# Changing a nanobody against a Knr4/Smi1-like protein

The starting design is a nanobody modelled against a Knr4/Smi1-like domain-containing protein from Bacillota. All structures and outcomes here are computed predictions, plausible but untested by experiment.

Target sequence: MSFNLMSLQAMEKSKGYFQNRNALLTEFPEYFTDEDIEEMKDERIKPYLFNKKWIPFAEYCDSCFLMLDFDPAKEGKEGQIICYIHDPDEVIYAAESLTKLIEGIMEEIE

Starting nanobody: QVQLQESGGGLVQPGGSLRLSCAASGTLFSLHTMGWYRQAPGKERELVASILPFGKTKYAESVEGRFTISRDNVKNTLYLQMNSLKPEDTAMYYCRDDDLGSWGQGTQVTVSS

Here is the predicted structure of the unmutated complex.
Amino acid sequence: MSFNLMSLQAMEKSKGYFQNRNALLTEFPEYFTDEDIEEMKDERIKPYLFNKKWIPFAEYCDSCFLMLDFDPAKEGKEGQIICYIHDPDEVIYAAESLTKLIEGIMEEIE
Amino acid sequence: QVQLQESGGGLVQPGGSLRLSCAASGTLFSLHTMGWYRQAPGKERELVASILPFGKTKYAESVEGRFTISRDNVKNTLYLQMNSLKPEDTAMYYCRDDDLGSWGQGTQVTVSS
């Protein structure tokens, strides 16, 4: 199990990686077909690839960047935790809050 | 401590089908890469299929086209649909959380006339 909080310096680097901008999945048709976007659909997460209000703060299990989501979709909650997975680039739901995420991680250790 | 419990094994004739299930107890199941492994008598445990959090899958050559791995992140359950079973598929099948290194207890699959 691998959960690593980012230093402030690491958070700044991760923010640069995520391109401090808003970009919808539909803006990248070379990478995402309409079918891909439908499969990725989650009523809690807006269909962005990059969003300025998604704040990376940790790495989990080597390939997942955990982010605080301050721009949720209609079924989501402000401050919910989402996960960015690189290769393929995808965003999935992790937990409703940082507290719930930590509780879940503690289950894995205990 | 995360727990994994397999079910659905049994005795089946060649050409038959079985569906294995693995119930996971952790609430972060949706974030984990999960896999099915098998171990035949006298052989090393081998990967059968794996599935990433978003659903990307990989299969051993020997089962590709016949087996399908899937997951239900609401029920925290991993599945293996096994079709066109052959005697060489006989083994103990294990669920594994590849991110935590956790194993289930295994469920026996026996393909025999």
């Amino acid at each position: 199990m691998s959960f690593n909080l980012m230093s402030l310096q690491a958070m700044e680097k991760s923010k640069g990686y995520f391109q401090n901008r808003n970009a919808l999945l539909t803006e990248f048709p070379e990478y995402f077909t309409d079918e891909d976007i439908e499969e990725m659909k989650d009523e809690r997460i807006k269909p962005y690839l990059f969003n300025k209000k998604w704040i990376p703060f940790a790495e989990y299990c080597d390939s997942c960047f955990l982010m605080l989501d301050f721009d949720p979709a209609k079924e989501g909650k402000e401050g919910q935790i989402i996960c960015y997975i690189h290769d393929p680039d995808e965003v999935i739901y992790a937990a409703e809050s940082l507290t719930k995420l930590i509780e879940g991680i503690m289950e894995e250790i205990e | 401590q995360v727990q994994l419990q397999e079910s659905g094994g049994g005795l089946v004739q060649p050409g038959g089908s079985l569906r294995l299930s693995c119930a996971a107890s952790g609430t972060l199941f949706s974030l984990h890469t999960m896999g099915w492994y098998r171990q035949a008598p006298g052989k090393e445990r081998e990967l059968v299929a794996s599935i990433l959090p978003f659903g990307k899958t990989k299969y051993a050559e020997s089962v590709e086209g016949r087996f399908t791995i899937s997951r239900d992140n609401v029920k925290n359950t991993l599945y293996l649909q096994m079709n066109s079973l052959k005697p060489e598929d006989t083994a103990m099948y294990y669920c594994r959380d590849d991110d935590l290194g956790s194993w289930g207890q295994g469920t026996q699959v026996t393909v025999s006339s």

Numbering is sequential along each chain, with no antibody scheme. In the binder's first binding loop, CDR1, Leu28 rests against the target's Tyr60 and a helix carrying Leu101, Gly104, Ile105 and Glu108. Binder Leu31 lies on the target's strands, while Thr27 hydrogen-bonds to target Glu107, and His32 to target Tyr60 and Glu108. CDR2 sets Pro53 and Phe54 against the region around target Ile85 and Glu90, and CDR3 adds Leu100 beside target Met1.

1. Changing Leu31 to Phe gives a far poorer predicted binder than the starting design. The leucine nestles among target Tyr60, Cys83, Ile92 and Ala94, and the variant has no reliable placement. A rigid ring may be too bulky for this hydrophobic patch.

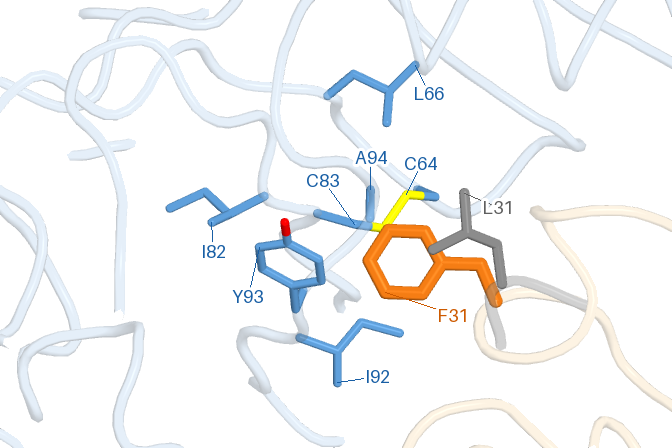
Binder Leu31 to Phe, with the old side chain gray, the new one orange and target residues, including Leu66, Cys83 and Ile92, blue. Dashes in these pictures mark polar contacts in a single prediction; the discussion ignores those that don't recur across predictions.

2. Lys56 to Tyr is predicted to weaken binding greatly. The lysine has no stable contact with the target, so lost contacts cannot explain why this variant fails to settle.

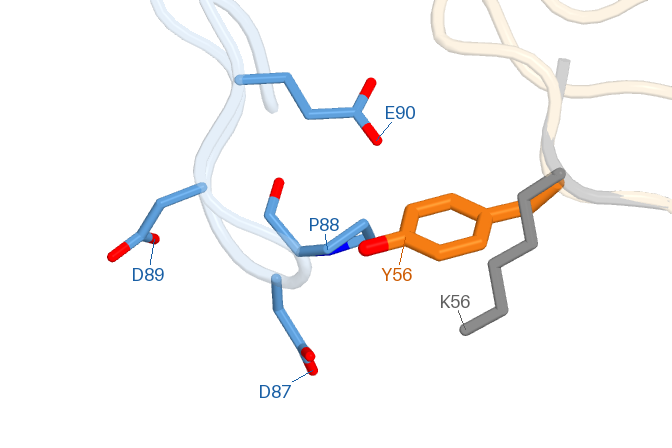
Binder Lys56 to Tyr near target Asp87, Pro88, Asp89 and Glu90.

3. With Leu28 to Tyr and Pro53 to Ser, the design scores far below the start. Its position becomes uncertain. Tyrosine may crowd the target helix, or serine may poorly replace proline against target Ile85; the effects cannot be separated.

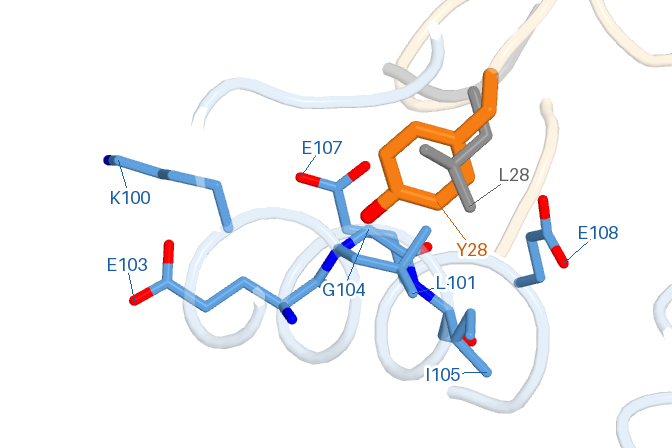
Binder Leu28 to Tyr beside target Leu101, Gly104, Ile105 and Glu108.

4. Pairing Thr27 to Arg with Ser30 to Glu sharply reduces predicted binding. Threonine hydrogen-bonds to target Glu107, while serine only brushes target Ile92 and Tyr93. Arginine could in principle pair with that glutamate, but no dependable arrangement emerges, and either change could be responsible.

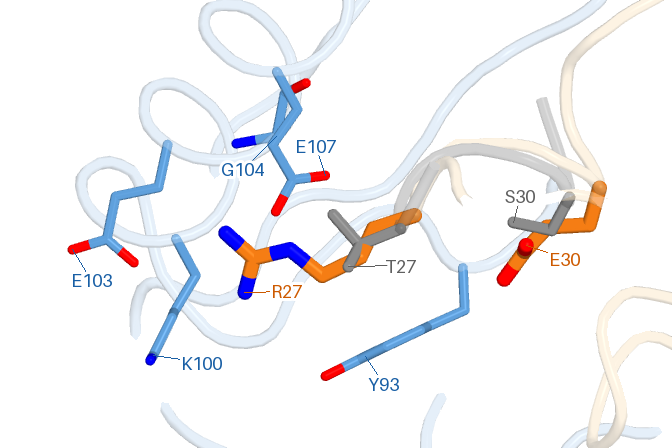
Binder Thr27 to Arg and Ser30 to Glu near target Tyr93, Lys100 and Glu107.

5. Leu28 to Arg, on its own, is predicted to bind far worse. The variant cannot be placed with confidence. The leucine covers a largely nonpolar surface, including target Leu101 and Ile105, where burying a charge is probably costly.

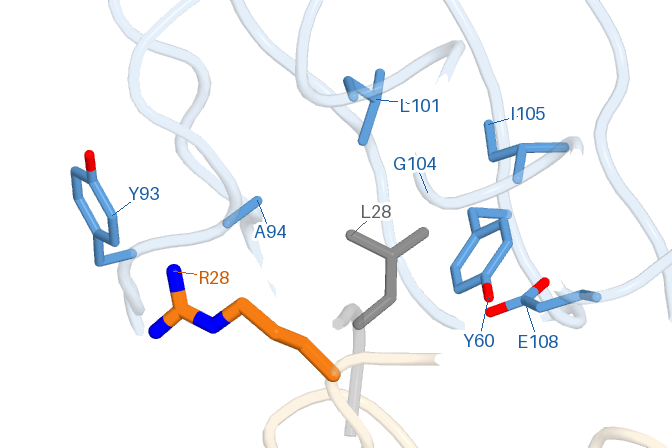
Binder Leu28 to Arg among target Tyr60, Leu101, Ile105 and Glu108.

6. His32 to Tyr scores far below the starting design. Histidine lies against target Tyr60 and hydrogen-bonds to it and to Glu108. The longer tyrosine may not fit that geometry, though its own contacts are too uncertain to read.

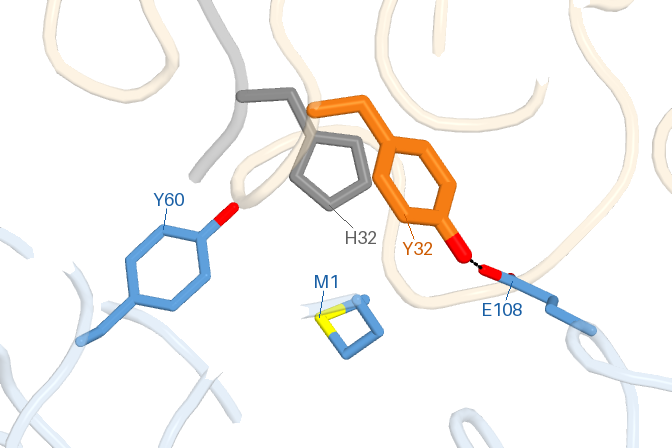
Binder His32 to Tyr with target Met1, Tyr60 and Glu108.

7. After Lys56 to Arg and Gly101 to Asp, predicted binding is essentially unchanged. Unlike the lysine, the arginine rests on target Pro88 and forms a salt bridge with Glu90. Binder position 101 makes no lasting contact either way. The added contacts bring no net gain, so the start remains the running best.

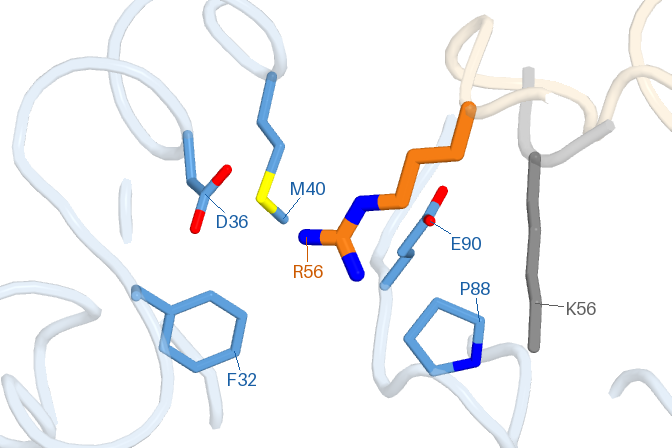
Binder Lys56 to Arg near target Asp36, Pro88 and Glu90.

8. Ser30 to Val plus Leu31 to Phe makes a much poorer predicted binder. No clear binding mode appears. The phenylalanine alone is similarly damaging in variant 1, and replacing the lightly engaged serine next door does not rescue it.

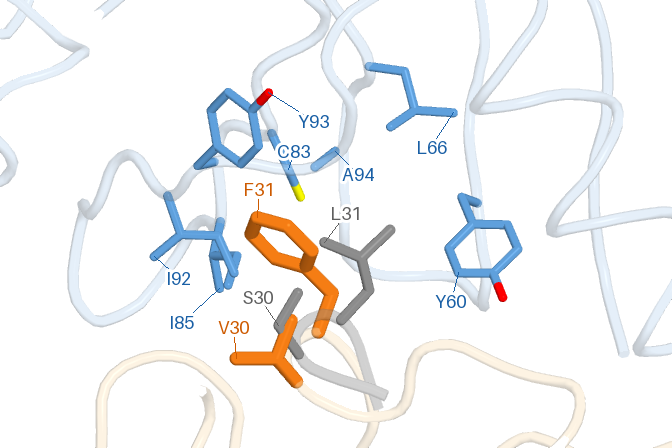
Binder Ser30 to Val and Leu31 to Phe by target Tyr60, Cys83, Ile92 and Tyr93.

9. Phe54 to Tyr leaves predicted binding about the same and is not kept. The ring still meets target Met40 and Glu90 but no longer Ile92. This site appears to tolerate a hydroxyl without profiting from it.

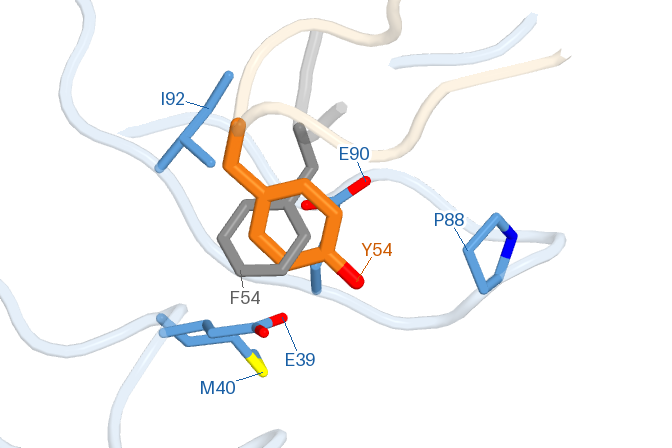
Binder Phe54 to Tyr beside target Met40, Glu90 and Ile92.

10. Together, Gly26 to Ala and Phe54 to Asp are predicted to weaken binding. The complex is poorly defined. Aspartate removes the ring and may be repelled by target Glu90, though replacing the glycine, which grazes target Glu107, could also contribute.

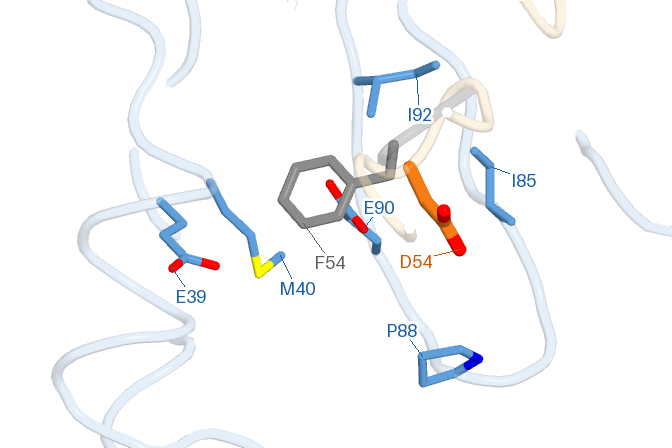
Binder Phe54 to Asp near target Glu39, Met40 and Glu90.

11. Asp99 to Ile scores about level with the start and is left behind. Aspartate only skims target Met1 and Cys61, whereas isoleucine sits against Cys61. Meanwhile binder Phe54 loses contact with target Met40, perhaps offsetting the gain.

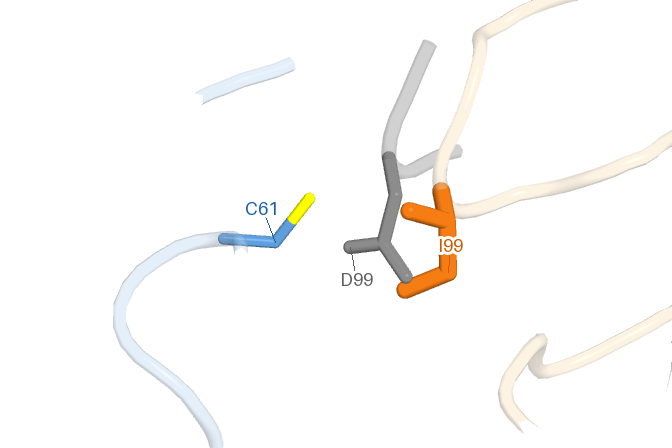
Binder Asp99 to Ile next to target Cys61.

12. The variant with Phe54 to Trp and Lys56 to Glu is predicted to bind worse. It finds no convincing fit. Tryptophan may be oversized for the phenylalanine's place by target Met40 and Ile92, or the new glutamate may be repelled by target Glu90.

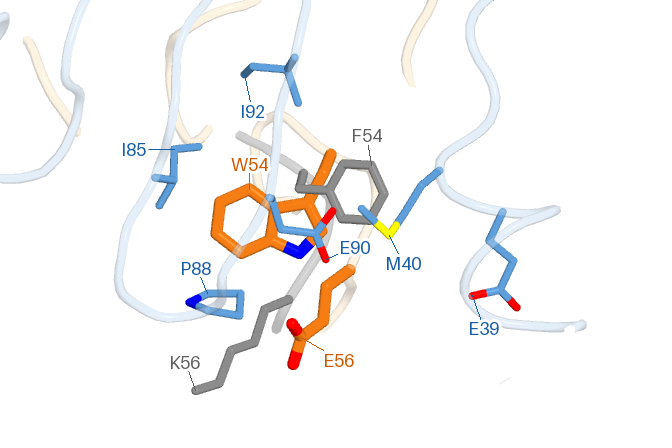
Binder Phe54 to Trp and Lys56 to Glu with target Met40, Pro88, Glu90 and Ile92.

13. Leu100 to Gln reduces predicted binding. The leucine leans on target Met1 and Glu108, and with glutamine the binder's placement is in doubt. A polar amide probably substitutes poorly for that nonpolar contact.

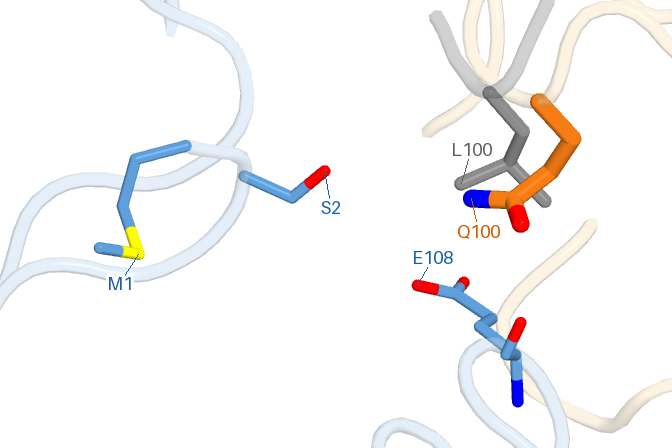
Binder Leu100 to Gln near target Met1, Ser2 and Glu108.

14. With Pro53 to Gly and Lys56 to Arg, predicted binding is improved, and this becomes the running best. Both new residues touch the target only lightly, but their neighbours engage. Binder Leu52 takes over the proline's packing against target Ile85, and Phe54 and Gly55 gain backbone hydrogen bonds to target Glu90. Binder Val2 and Leu31 lose contact with target Glu108 and Ile92, respectively. Glycine's flexibility may let the loop reseat, since Arg56 brings no gain in variant 7, but neither change is tested alone.

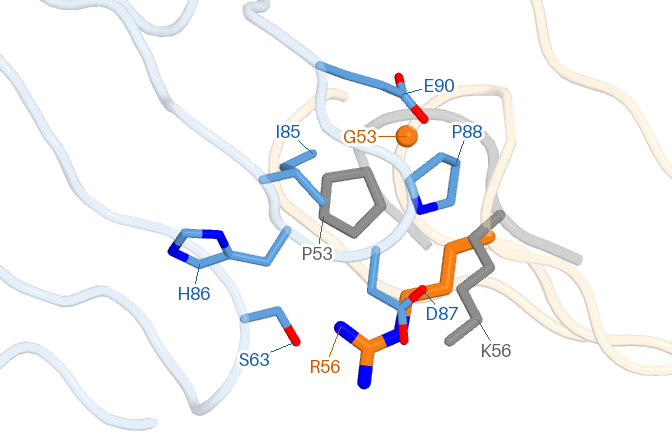
Binder Pro53 to Gly and Lys56 to Arg near target Ile85, His86, Pro88 and Glu90.

15. Combining Leu52 to Ala with Gly53 to Pro scores below the new running best. Alanine gives up the leucine's contacts with target Ser63 and Ile85, although proline returns to Ile85. CDR1 contacts shift too: Thr27 gains hydrogen bonding to target Glu107, while Ser30 loses its bond to target Tyr93. The shorter side chain, the stiffer loop or both may be responsible.

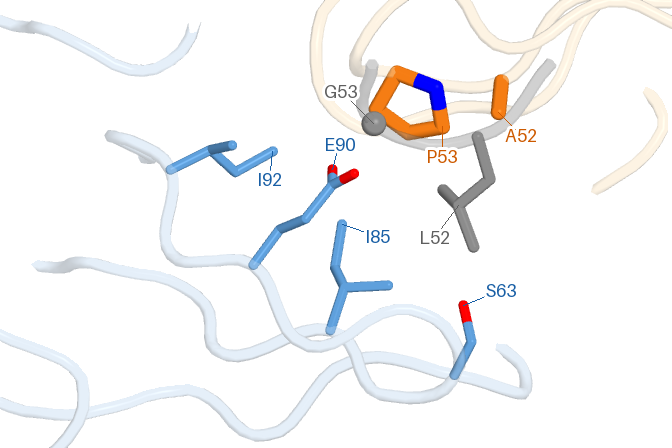
Binder Leu52 to Ala and Gly53 to Pro beside target Ser63, Ile85 and Glu90.

16. Leu31 to Trp with Leu100 to Ile is predicted to bind far worse. The leucines contact the target's strands and its Met1 and Glu108, respectively; their replacements cannot be located reliably. Crowding at binder position 31 would match the phenylalanine results, though isoleucine may add to the cost.

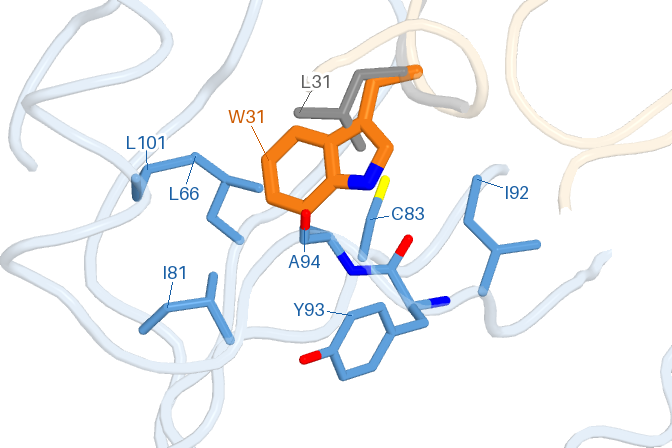
Binder Leu31 to Trp among target Leu66, Cys83, Ile92 and Ala94.

17. Gly55 to Arg gives a better predicted binder and is carried forward. The backbone hydrogen bond to target Glu90 survives, and the new side chain lies against target Phe32, Met40, Pro88 and Glu90. Its length probably helps by covering surface that glycine cannot reach, and its charge may suit the acidic surroundings. Binder Leu31 also reaches target Leu66, and Arg56 hydrogen-bonds to the backbone of target Asp62, while binder His32 lets go of target Tyr60.

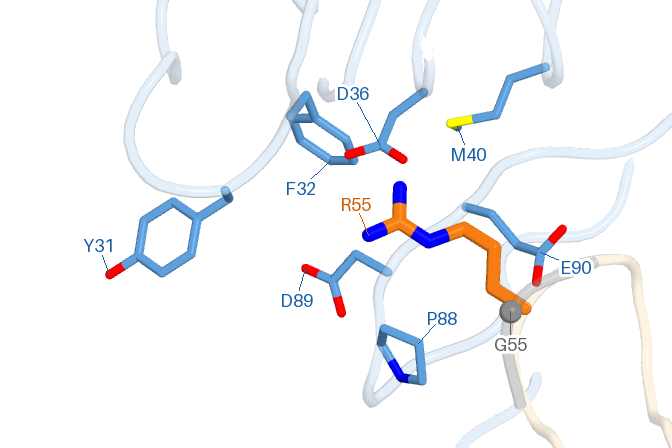
Binder Gly55 to Arg with target Phe32, Met40, Pro88 and Glu90.

18. Ser30 to Pro and Asp99 to Glu leave predicted binding roughly unchanged, so the running best stands. Proline forfeits the serine's hydrogen bond to the backbone of target Tyr93, and binder position 99 trades target Met1 for Cys61. Binder Leu28 and His32 regain target Tyr60, which may balance this and other losses.

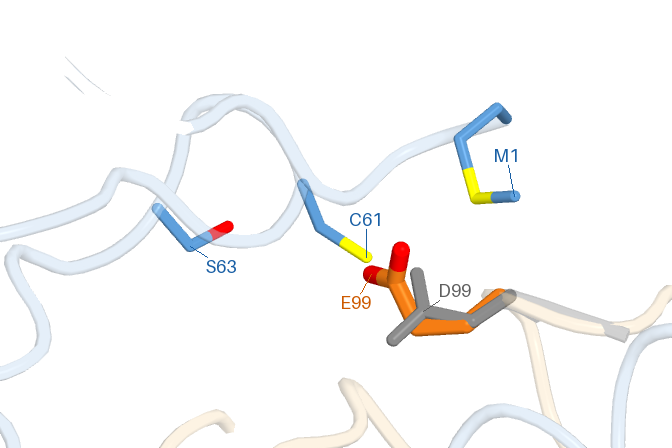
Binder Asp99 to Glu near target Met1, Cys61 and Ser63.

19. Leu28 to Tyr alongside Arg55 to Phe scores far below the running best. No trustworthy complex results. The changes replace both the leucine on the target helix and the arginine by target Glu90. Tyr28 also features in variant 3, but is never tested alone.

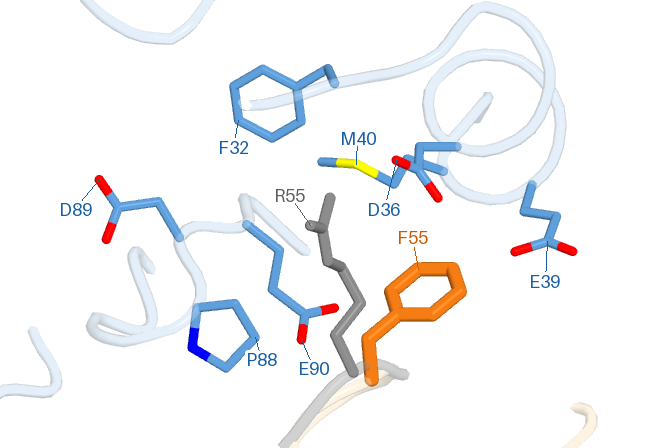
Binder Arg55 to Phe beside target Phe32, Asp36, Met40 and Glu90.

The best design overall is variant 17, carrying Pro53 to Gly, Gly55 to Arg and Lys56 to Arg. It is predicted to bind far better than the start, with moderate confidence in its modelled interface.

Final nanobody: QVQLQESGGGLVQPGGSLRLSCAASGTLFSLHTMGWYRQAPGKERELVASILGFRRTKYAESVEGRFTISRDNVKNTLYLQMNSLKPEDTAMYYCRDDDLGSWGQGTQVTVSS

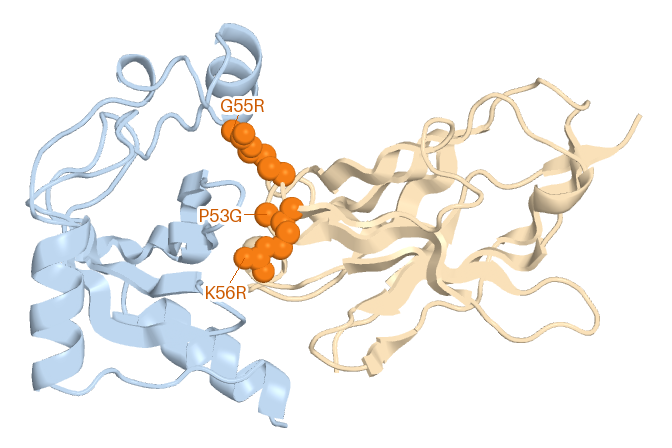
The whole final complex, with the target pale blue, the binder pale orange and side chains that differ from the start as orange spheres.

Against this target, the predictions favor leucines at binder positions 28 and 31, covering the nonpolar surface of the target's helix and strands. Around them, Thr27 and His32 hydrogen-bond to target glutamates, and Leu100 rests on target Glu108. In CDR2 they favor Leu52 on target Ile85, the combination of Gly53 and Arg56, Phe or Tyr at 54, and Arg55 reaching toward target Phe32 and Met40, with the loop's backbone bonded to target Glu90. Binder position 99 appears tolerant.

The predictions argue most directly against arginine at binder position 28, phenylalanine at 31, tyrosine at 32 or 56, and glutamine at 100. Paired changes also cast doubt on other large rings at 28, 31 and 54, and on acidic side chains in CDR2, where the target is already negatively charged.